The target, an HxlR family transcriptional regulator from Bacteroidota: MKENFKENHPECREMILPVRDALDVISGKWKISILIAMSLGNKRFMELQNAIPNITPRMLSKELKELEMNQLVERKVYDSFPPVIEYERTAHAQSLEPLIEELRRWGEYHRLVITGTNIEHPVKELQD

The starting design, a 67-residue minibinder: GPTMDELYLQLHDRLYDRLAREARERGATGVTVDDLKDAAWDQAYEPYVATGGDVRAAYERALRSLQ

The site combined exposed nonpolar residues (F45, M46, P57 and a loop bearing F81 and P82) with the basic side chains of R44, R58, K65 and R75. Binder helix 1 reached target R58 near one end and F81 near the other, while helix 2 ran across the middle of the site. All structures and outcomes were computed rather than measured, with each change in binding reflecting how a structure prediction model rated the variant's interface. The starting design was the first baseline, and mutations were kept only when a trial improved on the baseline of the time.

Trial 1 combined D38E, D42V and Y45Q in helix 2 and ranked about level with the baseline. Salt bridges to target R44 and R75 were lost, but E38 added a hydrogen bond to the backbone of target F45, and Q45 replaced D42 as the partner of target Y87. The new bonds may have offset the losses.

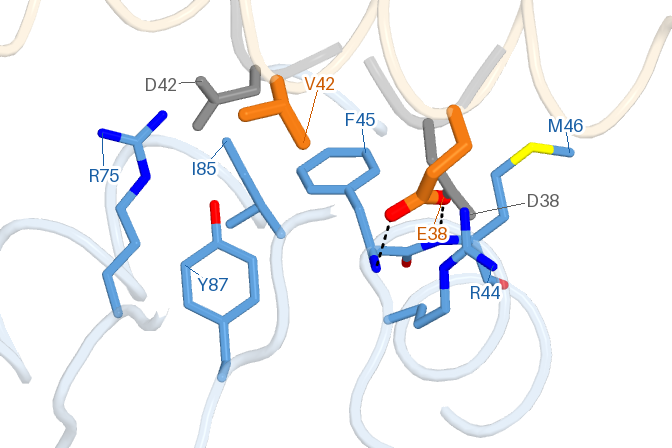
D38E and D42V beside target R44, F45, M46, R75 and Y87, with old side chains gray, new ones orange and target residues blue. In every panel, a dashed line is a polar contact in that particular model; the text counts only contacts that most of the models share.

D34E and A50R, in trial 2, were disfavored by the calculation. Neither helix 2 position had made much contact, but R50 now brought a positive charge near target R75, suggesting repulsion. Binder D5 also stopped resting against target T56.

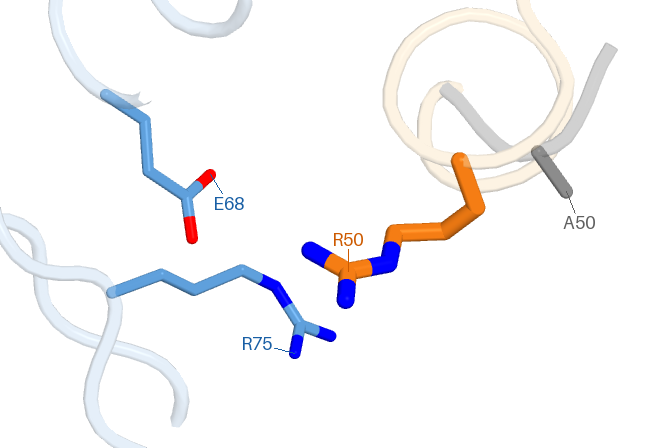
A50R near target E68 and R75, with the old binder laid onto the new pose.

With D34E, K37N and D42Q, trial 3 ranked far worse. Binder K37 had lain against target M46, and D42 had bonded to target R75 and Y87. The variant could not be placed reliably, and no single mutation could be blamed.

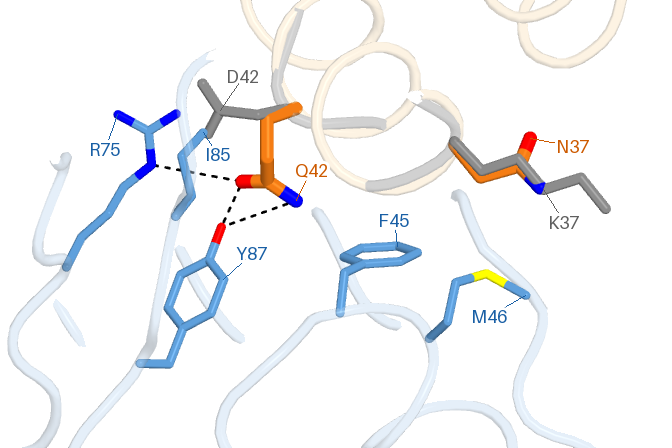
D42Q and K37N with target M46, R75, I85 and Y87.

Trial 4 paired Y8M with V49A and came out behind, its binding geometry uncertain. In helix 1, Y8 had covered target P57 and R58 and hydrogen-bonded to S61; in helix 2, V49 had touched target K65. Removing the ring and shortening the valine plausibly thinned the packing at both spots.

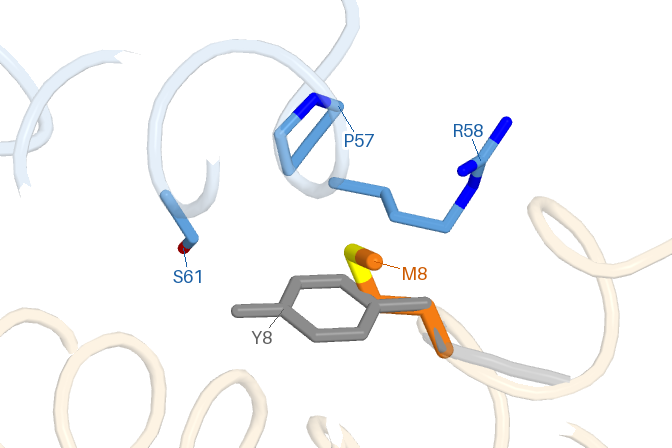
Y8M beside target P57, R58 and S61, with the variant laid onto the earlier pose.

The mutations of trial 5, V31M and Y45W, were computed to be unfavorable. V31, in the loop after helix 1, had met target P82, while Y45 had lain along target S61 and K65. The larger replacements may have fitted poorly, though no dependable structure emerged to show it.

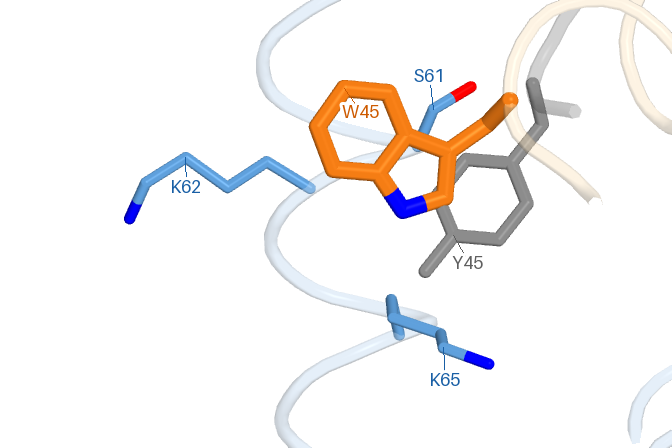
Y45W with target S61, K62 and K65.

Trial 6 introduced D38N, V49L and Q67D and ranked better, so all three entered the baseline. N38 gave up the salt bridge to target R44 but hydrogen-bonded to the backbone of both F45 and M46; an amide, unlike a carboxylate, can donate as well as accept such bonds. L49 kept a larger nonpolar group against target K65, and binder W41 gained contact with target M46. The terminal D67 had no stable partner, making the other two mutations the likelier contributors.

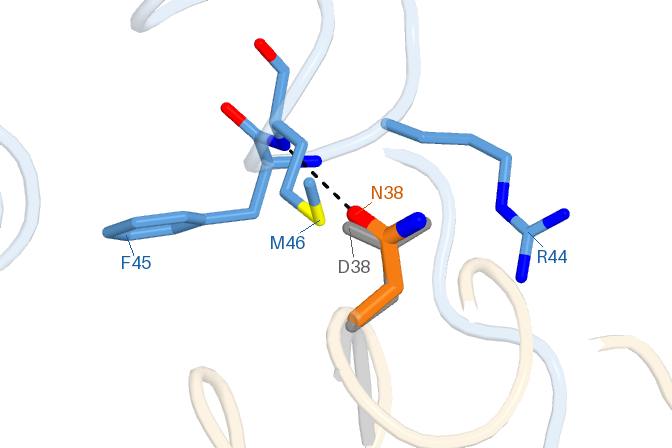
D38N beside target R44, F45 and M46.

In trial 7, E22S, D35N and D42K came out far behind, with no trustworthy placement. Binder E22 had touched target F81, and D35 and D42 had formed salt bridges with target R44 and R75. Removing three acids and adding a lysine probably suited this basic surface poorly.

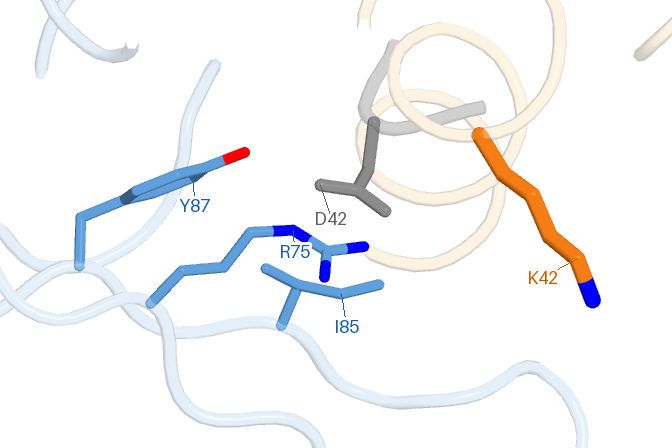
D42K near target R75, I85 and Y87, with the variant laid onto the earlier pose.

Y8F and E60L, tried in trial 8, were favored by the calculation and carried forward. F8 lost the hydrogen bond to target S61 yet still covered P57, R58 and S61, suggesting that the ring mattered more than the hydroxyl. Binder Y45 gained contact with target R75. L60, in helix 3, lay outside the interface, and its share was not isolated.

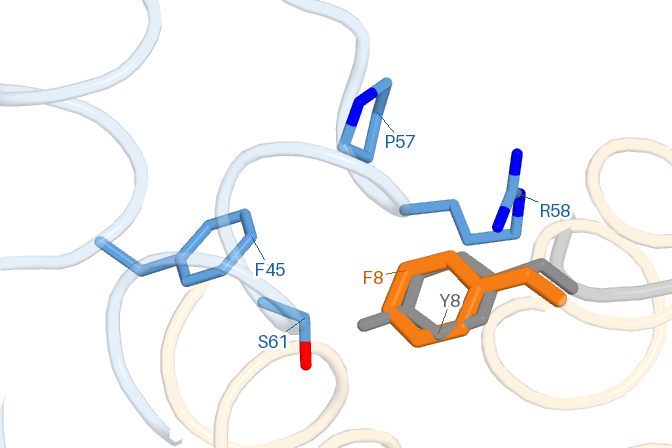
Y8F with target F45, P57, R58 and S61.

Trial 9 made R26P, D35T and D42L, which were strongly disfavored and left the complex ill defined. Binder R26 and D35 had rested on target F81 and P82, and D42 had hydrogen-bonded to target Y87. A leucine side chain cannot make that bond, and proline may have distorted the end of helix 1.

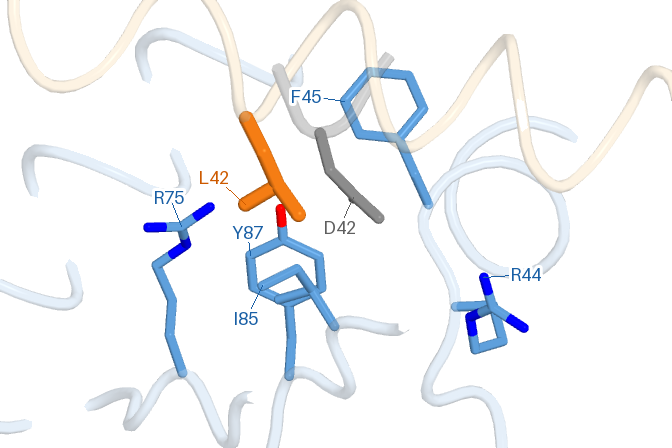
D42L near target R44, R75, I85 and Y87, with the variant laid onto the earlier pose.

Trial 10, comprising K37E, L49V and T51V, ranked far worse. Binder K37 and L49 had leaned on target M46 and K65 respectively, while T51 had no regular partner. Shorter side chains at 37 and 49 may have offered less packing, but the variant's position was too uncertain to tell.

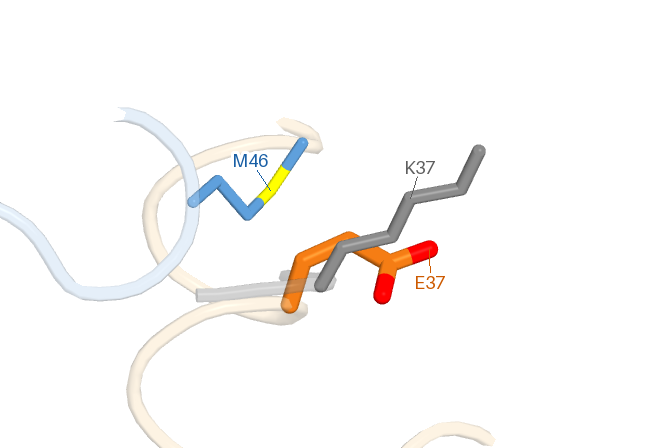
K37E beside target M46.

D5Q and Q43L put trial 11 far behind in the prediction. The salt bridge from binder D5 to target R58 vanished, and the binder shifted: M4 and F8 left target R58, while A28 and L36 gained target F81. L43 only grazed the target. This suggested that the aspartate had helped hold the start of helix 1 in place.

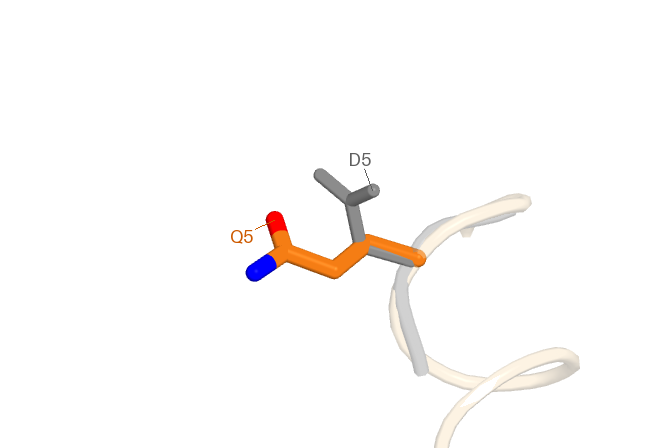
D5Q, with the old binder laid onto the new pose and no target residue close enough to draw.

In trial 12, A44I and L49V ranked worse. I44 stayed clear of the target, and V49 still touched target K65, so the contacts did not explain the decline. It was consistent with a preference for leucine at 49, although a cost from the β-branched isoleucine in helix 2 was also possible.

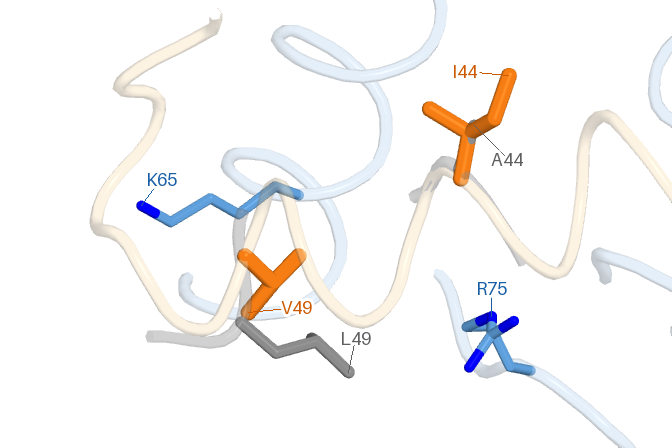
L49V and A44I with target K65 and R75.

Trial 13 joined L19K to Y45F and was computed to be highly unfavorable. Lacking the hydroxyl, binder F45 lost the hydrogen bond to target E68 and moved from target R75 toward S61 and K62. In helix 1, K19 merely brushed target F81, against which leucine had packed. Either loss could have mattered.

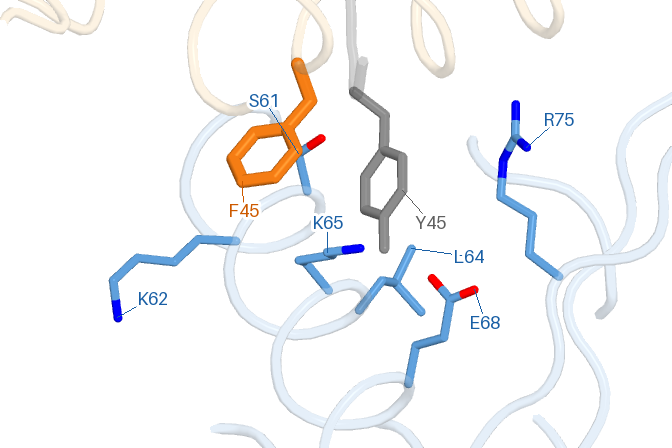
Y45F among target S61, K62, K65, E68 and R75.

K37Q and P47F, in trial 14, came out ahead and joined the baseline. Q37 kept the contact with target M46 while shedding a positive charge near a basic surface. F47 made no lasting contact, but replacing a proline may have regularized helix 2. Elsewhere, binder D42 gained a salt bridge to target R44, Y45 a hydrogen bond to the backbone of target L64, and A28 a contact with target F81. Binder L36 drew away from target P82, and N38 lost its bond to target F45.

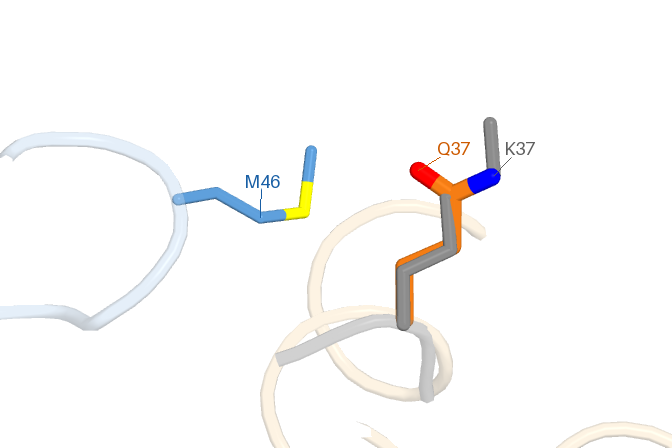
K37Q beside target M46.

Trial 15 tested D35M and Y48W, and ranked far worse without a credible binding geometry. Binder D35 had touched target P82, and Y48 had fitted against target S61, K62 and K65. The indole may have been too bulky there, or the lost negative charge may have mattered.

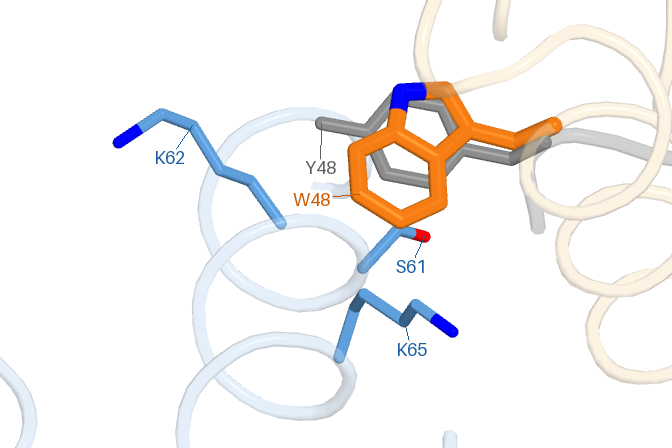
Y48W with target S61, K62 and K65.

In trial 16, V31A, G52E and A62L were heavily disfavored. Their own contacts explained little: A31 still met target P82, E52 only skimmed target K65, and L62 remained off the interface. Binder D42 and Y45 lost their bonds to target R44 and L64, while binder D35 took up R44, hinting at an indirect effect on the seating of helix 2.

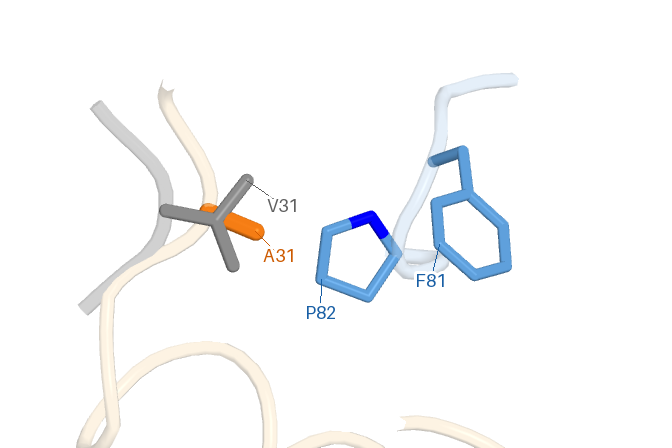
V31A beside target F81 and P82.

N38L and L49R left trial 17 far behind the baseline, with its placement unresolved. Leucine could not reproduce the side-chain hydrogen bond from N38 to the backbone of target M46, and arginine put a positive charge where L49 had met target K65. Both were plausible liabilities.

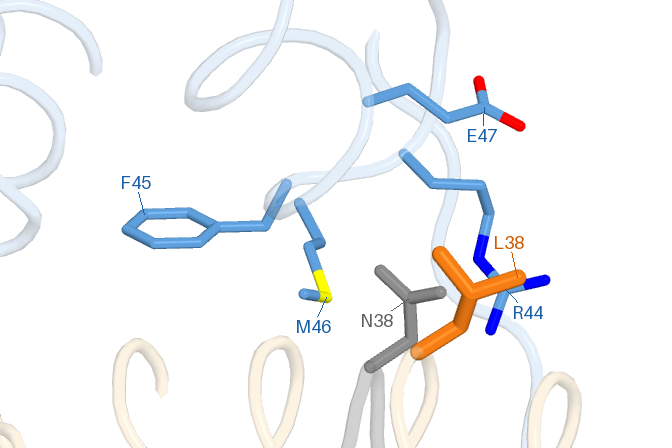
N38L with target R44, F45, M46 and E47.

Trial 18 brought together L36K, L49F and V55S, and ranked far worse. Binder L36 had sat at the edge of target P82, L49 against target K65, and V55 of helix 3 against target R58. No reliable complex was predicted, but polar replacements at 36 and 55 may have weakened the binder's own packing as well as the interface.

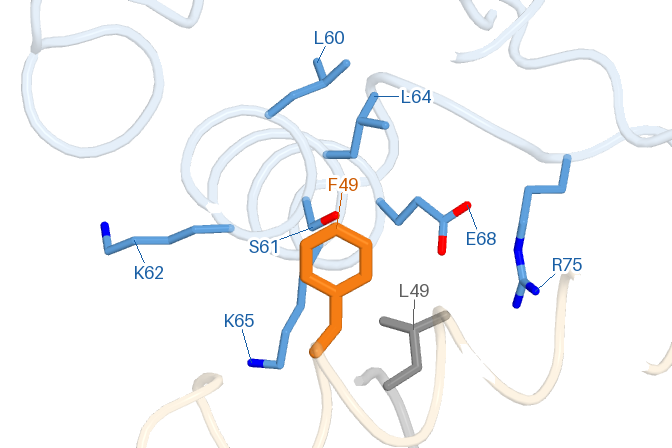
L49F near target S61, K65, E68 and R75, with the variant laid onto the earlier pose.

The best design was that of trial 14, which carried Y8F, K37Q, D38N, P47F, V49L, E60L and Q67D. It ranked far better than the start, and its interface was predicted with confidence.

Its sequence: GPTMDELFLQLHDRLYDRLAREARERGATGVTVDDLQNAAWDQAYEFYLATGGDVRAAYLRALRSLD

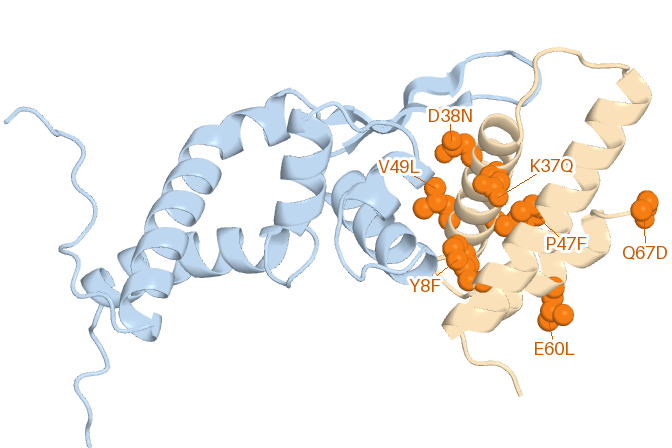
The whole final complex, with the target pale blue, the binder pale orange and side chains that differ from the start shown as orange spheres.

The predictions favored a binder that met this target's arginines with acids and its exposed nonpolar surfaces with rings and aliphatic side chains. In the best design, binder D5, D42 and E46 paired with target R58, R44 and R75 respectively. Binder F8 covered target P57 and R58, W41 lay on target F45, M46 and P57, and Y45, Y48 and L49 surrounded target K65. The end of helix 1, the following loop and the start of helix 2 cradled target F81 and P82. Some of these residues, including W41 and E46, were never varied.

Because mutations always came in groups, the preferences at single positions remained inferences. They pointed to an acid at binder position 5, an aromatic ring at 8, neutral amides at 37 and 38, a side chain able to hydrogen-bond at 45, leucine at 49, and no proline at 47. Aspartate was the safest choice at 42, although valine was tolerated alongside E38 and Q45. The calculation generally disfavored designs that added positive charge near the target's basic residues, removed several acids at once, put tryptophan at 45 or 48, or traded nonpolar side chains facing the target's F81–P82 loop for lysine.